A minibinder against BLOC-1-related complex subunit 7

A lone tyrosine marks one end of a helical site on BLOC-1-related complex subunit 7 from Muraenolepis orangiensis. Beyond it, leucines, methionines and alanines alternate with histidines and acidic residues. The 86-residue binder lays two helices and their connecting loop along this surface. All structures here are modeled, and every effect on binding is a prediction drawn from them, with nothing measured.

Target sequence: MTDPADSAIRQAISYQGLLLGHHKELLEDATDAMQMLHTNIAALSSQARAQATSTERSLETLAARATNTNLNMQTRSSELRPLPAQMARFFNPPAEPPPILFAASSCP

Starting binder: MSFKEIIDENIEQVAALLKKKAAKRLAELEGDDEDEKKKLKKEMIKIAASQASELISQLAKENGFSPDEIDEIASSANKKIVKLLS

Each variant is built on and compared with the baseline, the best design so far. All substitutions are in the binder.

1. Leu29Tyr + Leu59Phe. Leu29, in the loop, rests against target His22, while Leu59 in helix 2 meets target His38, Ile41 and Ala42. Against this target, the pair is predicted to be unfavorable. The variant has no reliable docked structure. Either ring may be too bulky for its place, but their effects cannot be separated. The starting design remains the baseline.

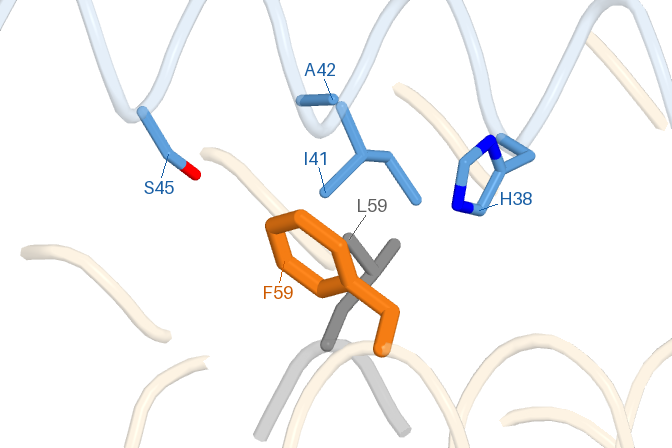
Leu59Phe, overlaid on the earlier design's pose, near target His38, Ile41, Ala42 and Ser45, with the old side chain gray, the new one orange and target residues blue. Each close-up shows one of several predicted models, with close polar atoms joined by dashes; the text follows the consensus of the predictions, so the two can differ.

2. Glu43Ser. In helix 2, Glu43 lies against target His23 and hydrogen-bonds to it. For Glu43Ser, predicted binding is higher. Serine keeps both interactions, so the contacts do not explain the gain. A short hydroxyl side chain may make the bond with less flexibility to lose and no charge to desolvate. Ser43 enters the baseline.

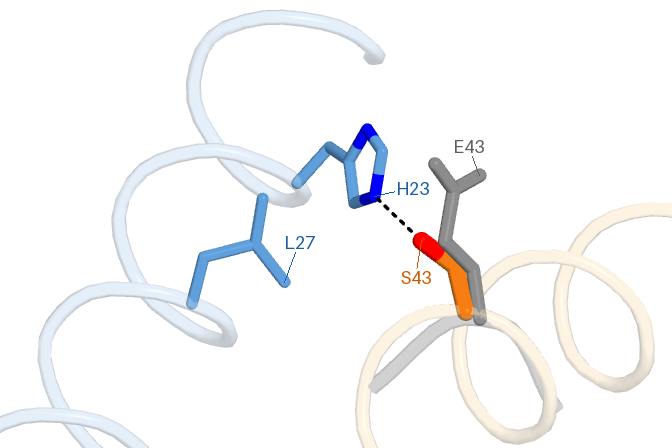
Glu43Ser with target His23 and Leu27.

3. Ile7Asp. Ile7 in helix 1 sits against target Ile41. Introduced into the binder, Ile7Asp gives a predicted affinity that is severely compromised. No convincing binding geometry remains. A carboxylate facing an isoleucine probably gives up water without finding a polar partner, and aspartate is also a poor helix former. Ile7 stays.

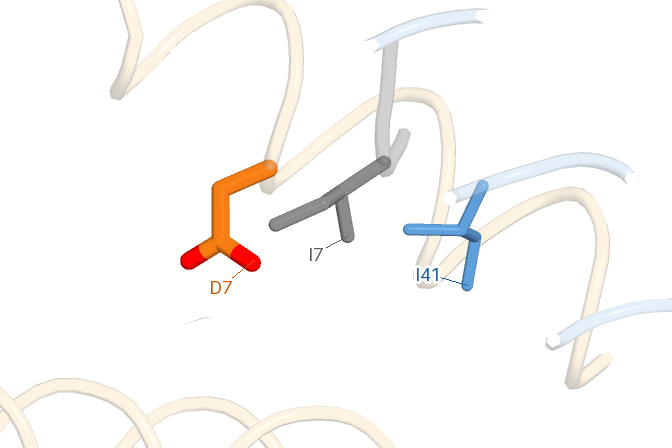
Ile7Asp with target Ile41.

4. Ala22Lys + Glu36Asp. Ala22 in helix 1 only grazes target Leu26, and Glu36 in helix 2 leans on target Leu19. If I had to sum up the prediction for this pair, it would be "much worse." The model cannot place the variant with confidence. A long, charged lysine may fit badly beside the target leucine, although this variant alone cannot clear the aspartate. Neither substitution is kept.

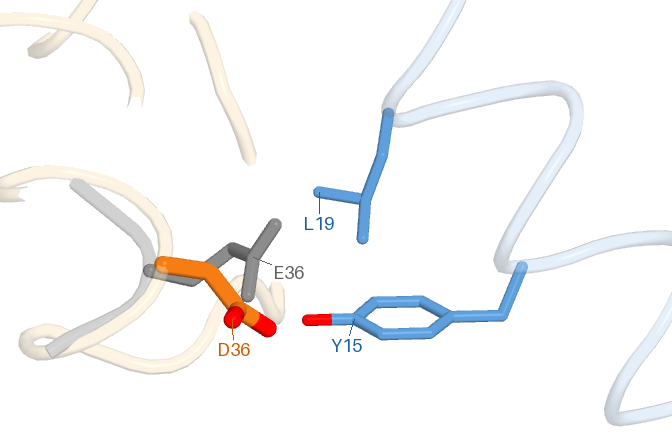
Glu36Asp, overlaid on the earlier design's pose, with target Tyr15 and Leu19.

5. Leu55Thr. Leu55 in helix 2 covers target Met34 and His38. The computed verdict on the Leu55Thr variant: detrimental. Threonine reaches only His38. Binder Leu17 picks up target Met36, but binder Lys21 loses its salt bridge to target Asp29, and binder Ala48 and Ile56 leave target Met34 and Ile41, respectively. The shorter, more polar side chain probably leaves the methionine poorly covered. Leu55 stays.

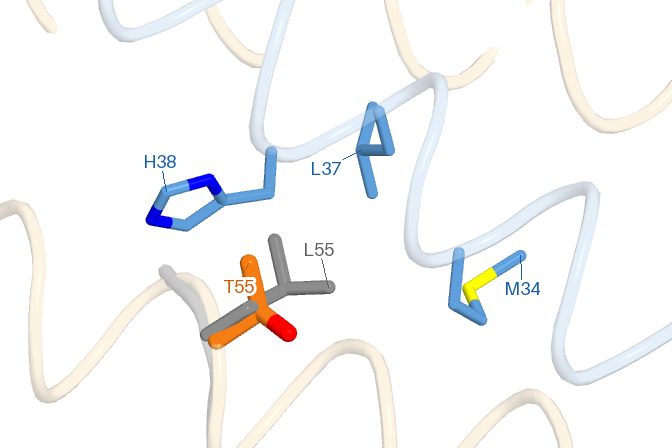
Leu55Thr with target Met34, Leu37 and His38.

6. Leu29Met + Asp32Val. Both are loop positions: Leu29 touches target His22, and Asp32 skims target Tyr15. The binder with this pair is a stronger predicted hit than the baseline. Met29 spans target His22 and Leu26, and Val32 settles on target Leu19. Some packing disappears, between binder Arg25 and target Asp29, binder Leu40 and target Leu26, and binder Ala48 and target Met34. Better nonpolar cover of the target's leucines plausibly outweighs this, though neither substitution can claim the gain alone. Both join the baseline.

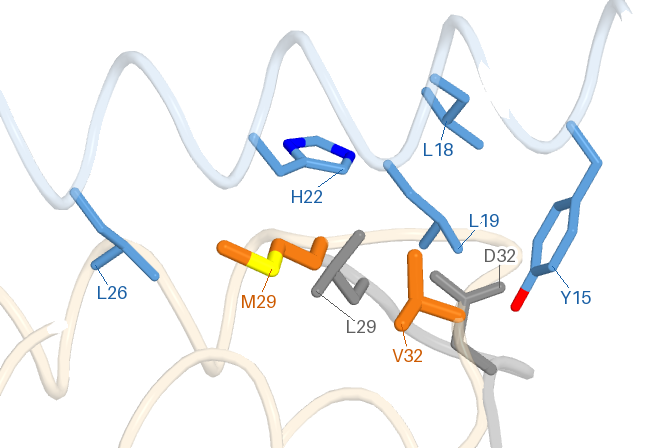
Leu29Met + Asp32Val with target Tyr15, Leu18, Leu19, His22 and Leu26.

7. Val32Gln + Ala52Val + Leu55Asn. Loop residue Val32 rests on target Leu19. In helix 2, Ala52 brushes target Met34 and Leu37, and Leu55 now contacts both of these along with target His38. The predicted effect on this target: strongly unfavorable. No dependable complex emerges. Amides replace nonpolar side chains at separate patches, and Asn55 may share the weakness of Thr55. Valine could also crowd position 52. The baseline stands.

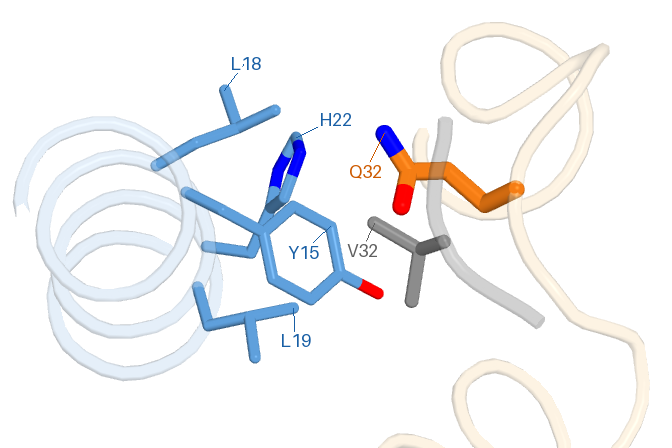
Val32Gln with target Tyr15, Leu18, Leu19 and His22.

8. Phe3Tyr + Arg25His + Ala52Lys. In helix 1, Phe3 now touches target Ser45, while Arg25 lies along target Glu25 and Leu26 and forms salt bridges with target Glu25 and Asp29. Ala52 sits at the edge of target Met34 and Leu37. For this combination, predicted binding is far lower, and the binder's placement is uncertain. Histidine is short and mostly neutral, so it is unlikely to replace the salt bridges, and Lys52 brings charge toward a nonpolar patch. The share of each substitution, including Tyr3, is unknown. None is kept.

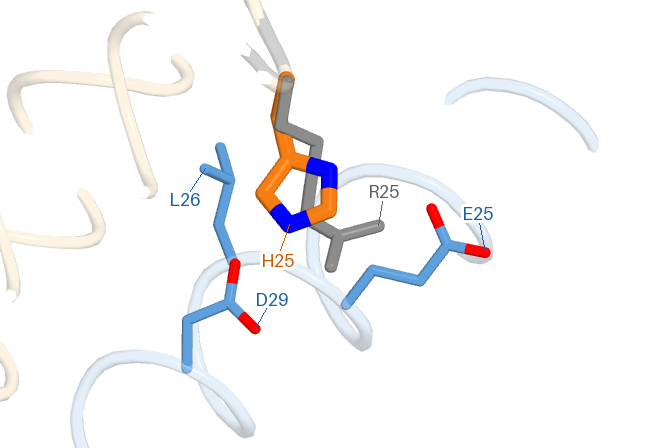
Arg25His, overlaid on the earlier design's pose, with target Glu25, Leu26 and Asp29.

9. Ile6Ser + Arg25Tyr + Glu36Gln. Ile6 in helix 1 nestles against target Ile41 and Leu44, Arg25 pairs with the target's Glu25 and Asp29, and Glu36 touches target Leu19. Together, these substitutions leave the modeled affinity badly compromised. There is no trustworthy structure to inspect. Serine gives up hydrophobic bulk and tyrosine removes a positive charge facing the acids, either of which could account for the loss. The role of Gln36 is unresolved, and the baseline is unchanged.

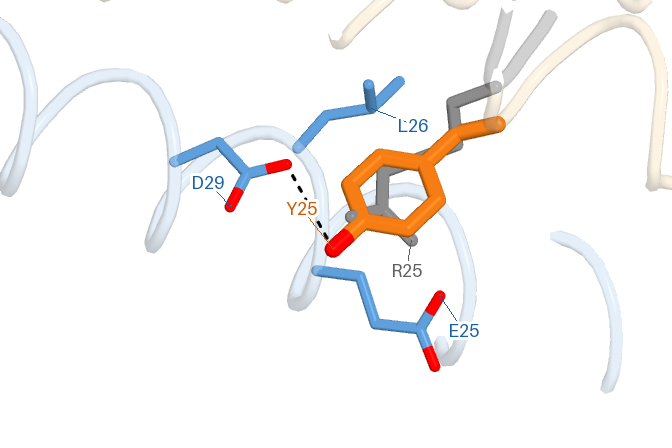
Arg25Tyr with target Glu25, Leu26 and Asp29.

10. Ile11Arg + Met44Ile. Ile11 in helix 1 contacts target Leu37, and Met44 in helix 2 lies over target Leu26 and Ala30. In a word, the prediction is "worse." Arg11 hardly reaches Leu37, and Ile44 keeps Leu26 but trades Ala30 for target Leu27. Binder Arg25 regains its packing against target Asp29, while binder Ser43 loses its packing against target His23. Poorer cover of Leu37 is a likely cost, though the branched Ile44 may contribute. Both are dropped.

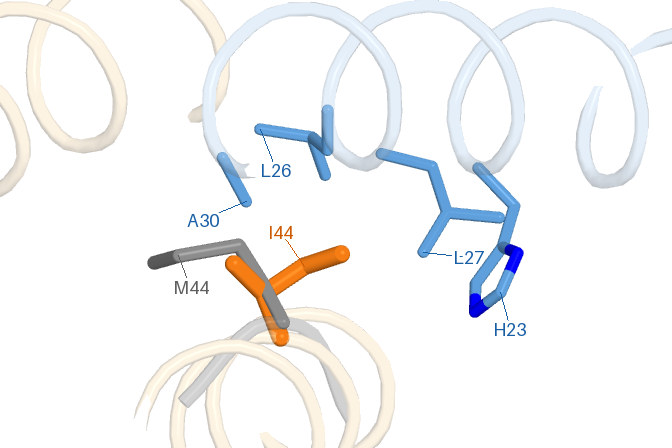
Met44Ile with target His23, Leu26, Leu27 and Ala30.

11. Asn10Ala + Gln13Lys + Lys21Ala. All lie in helix 1. Asn10 hydrogen-bonds to target Asn40 and touches target Ile41, Gln13 has no lasting partner, and Lys21 forms a salt bridge with target Asp29. The modeled verdict on this variant is detrimental. Ala10 retains only the Ile41 contact, Ala21 scarcely meets Asp29, and Lys13 also finds no partner. Binder Ile11, Leu55 and Leu59 lose target Leu37, Met34 and Ala42, respectively. Removing the hydrogen bond and the salt bridge together may loosen the wider interface. The baseline holds.

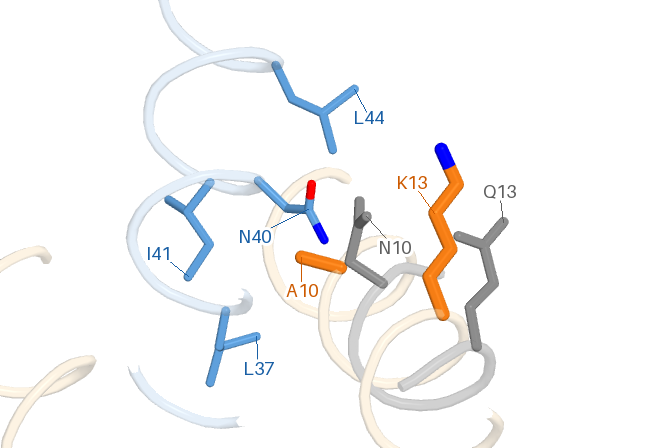
Asn10Ala + Gln13Lys with target Leu37, Asn40, Ile41 and Leu44.

12. Leu18Met + Asp33Val + Met44Ile. Binder Leu18 in helix 1 fits against target Asp29, Ala30 and Ala33. Loop residue Asp33 grazes target Tyr15, and Met44 covers target Leu26 and Ala30. This binder is expected to be a much weaker hit than the baseline. It has no well-defined docking, so contacts offer no explanation. Positions 18 and 44 both face Ala30, and reshaping them together might spoil a close fit, but Val33 could matter too. Nothing carries forward.

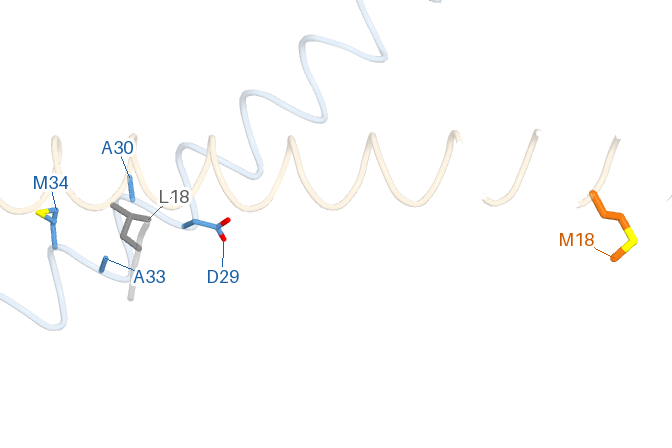
Leu18Met, overlaid on the earlier design's pose, with target Asp29, Ala30, Ala33 and Met34.

13. Ile11Asn + Glu36Asp + Ile47Pro. Ile11 touches target Leu37, while Glu36 and Ile47 in helix 2 touch target Leu19 and Leu27, respectively. Against the target, this set is computed to be highly unfavorable. Asn11 largely lets go of Leu37, as Arg11 does. Asp36 keeps Leu19 and adds packing and a hydrogen bond with target Tyr15. Pro47 still meets Leu27. Other contacts shift both ways, with binder Val32 gaining target Leu18, for example, and binder Leu55 losing target Leu37. Proline probably strains helix 2, which together with the exposed Leu37 could outweigh the new bond. The variant is set aside.

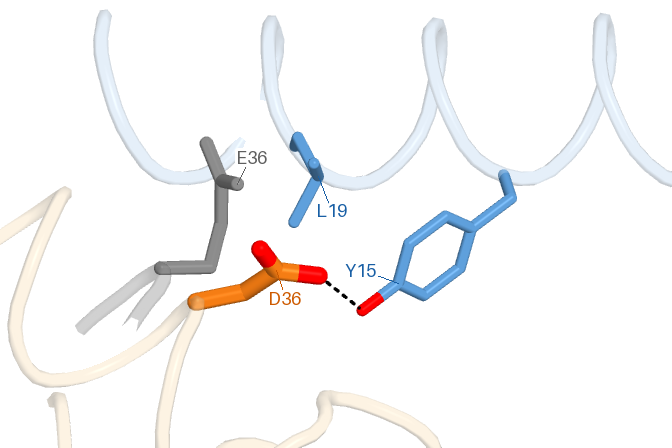
Glu36Asp with target Tyr15 and Leu19.

14. Ala22Trp + Arg25Phe. Ala22 lies just within reach of target Leu26, and Arg25 bridges target Glu25 and Asp29. For this pair, modeled binding is much lower, with no credible bound arrangement. Phenylalanine cannot pair with the acids, and tryptophan may be too large for the alanine's space. This echoes the earlier variants with a ring at 25 or a larger residue at 22, although none isolates either position. The baseline is retained.

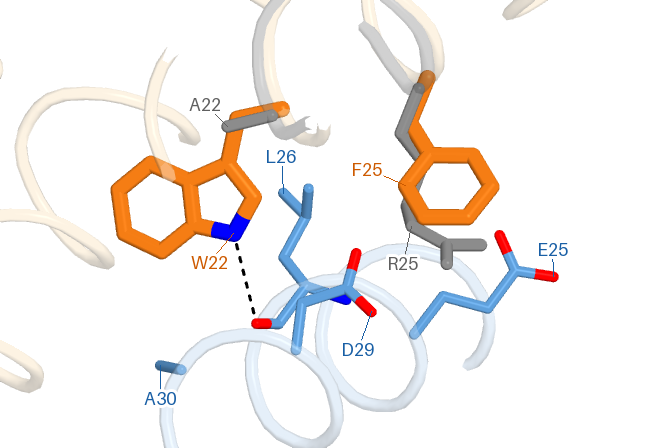
Ala22Trp + Arg25Phe with target Glu25, Leu26, Asp29 and Ala30.

15. Asn10Gln + Glu36Asp + Gln51Met. Asn10 bonds to target Asn40 beside Ile41, and Glu36 rests on target Leu19. Gln51 in helix 2 hydrogen-bonds to target Thr31 and lies against it and Met34. Introduced together, they give a predicted affinity that is improved. Gln10 keeps the Asn40 bond and packs across target Asn40, Ile41 and Leu44. Asp36 again bonds to target Tyr15, now joined by the backbone of binder Asp33. Met51 gives up its hydrogen bond but covers target Ala30, Thr31 and Met34. Binder Val32 also gains target Leu18, and Arg25 packs against target Asp29 again.

Broader packing and a better-held tyrosine probably help, though the credit cannot be divided. Asp36 is evidently tolerated, which suggests that its companions drive the losses in variants 4 and 13. All three substitutions enter the baseline.

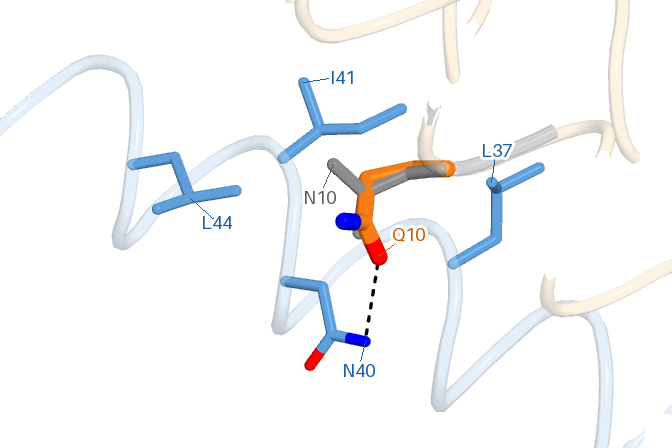
Asn10Gln with target Leu37, Asn40, Ile41 and Leu44.

16. Arg25Lys + Lys41His. Arg25 runs along target Glu25, Leu26 and Asp29, forming salt bridges to both acids. Lys41 in helix 2 has no persistent target contact. If I had to sum up the prediction in a word, it would be "neutral." Lys25 touches and pairs with only Asp29, which binder Lys21 releases. His41 stays out of contact, and binder Met44 shifts from target Ala30 to Leu27. Keeping a positive charge at 25 may be enough, even with fewer salt bridges. The baseline does not change.

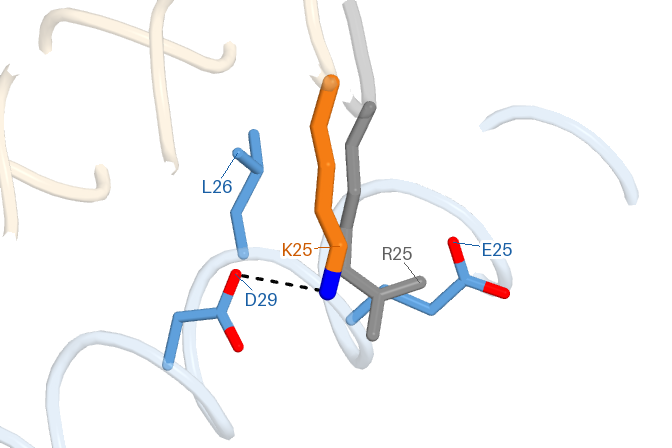
Arg25Lys with target Glu25, Leu26 and Asp29.

The best design is variant 15, which carries Asn10Gln + Leu29Met + Asp32Val + Glu36Asp + Glu43Ser + Gln51Met. It is predicted to bind far better than the starting design, and its interface is modeled with confidence.

Final binder: MSFKEIIDEQIEQVAALLKKKAAKRLAEMEGVDEDDKKKLKKSMIKIAASMASELISQLAKENGFSPDEIDEIASSANKKIVKLLS

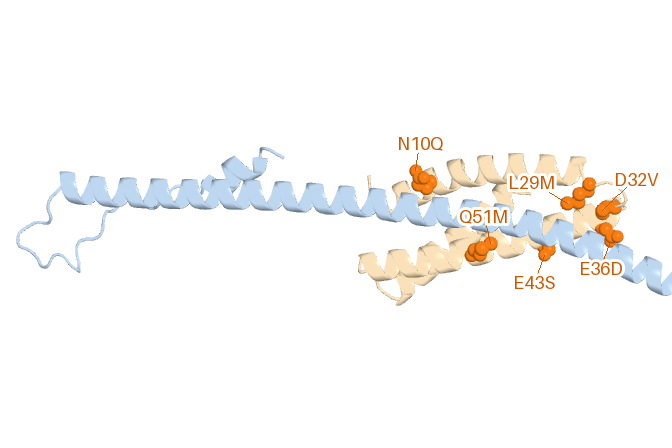
The final complex, with the target pale blue, the binder pale orange and side chains that differ from the start shown as orange spheres.

The predictions favor continuous nonpolar cover along this target's helical face. The clearest cases, each tested alone, are binder Ile7 on target Ile41 and binder Leu55 over target Met34, Leu37 and His38. Combined variants also support keeping binder Ile6, Ile11, Leu18, Met44, Ile47 and Leu59. The best design adds Met51 over target Ala30, Thr31 and Met34, with Met29 and Val32 in the loop covering target Leu26, Leu18 and Leu19.

At the polar positions, the models prefer a small hydroxyl at binder 43 for target His23 and a positive side chain at 25, arginine or lysine, for the acidic patch around target Asp29. They are also consistent with lysine at 21 for that patch, glutamine at 10 for target Asn40 and aspartate at 36 for target Tyr15.

The predictions argue against charged or polar replacements for the hydrophobic contacts. Less certainly, because these come only in combination, they disfavor rings at binder 25, 29 or 59, larger residues at Ala22 and Ala52, and proline within helix 2.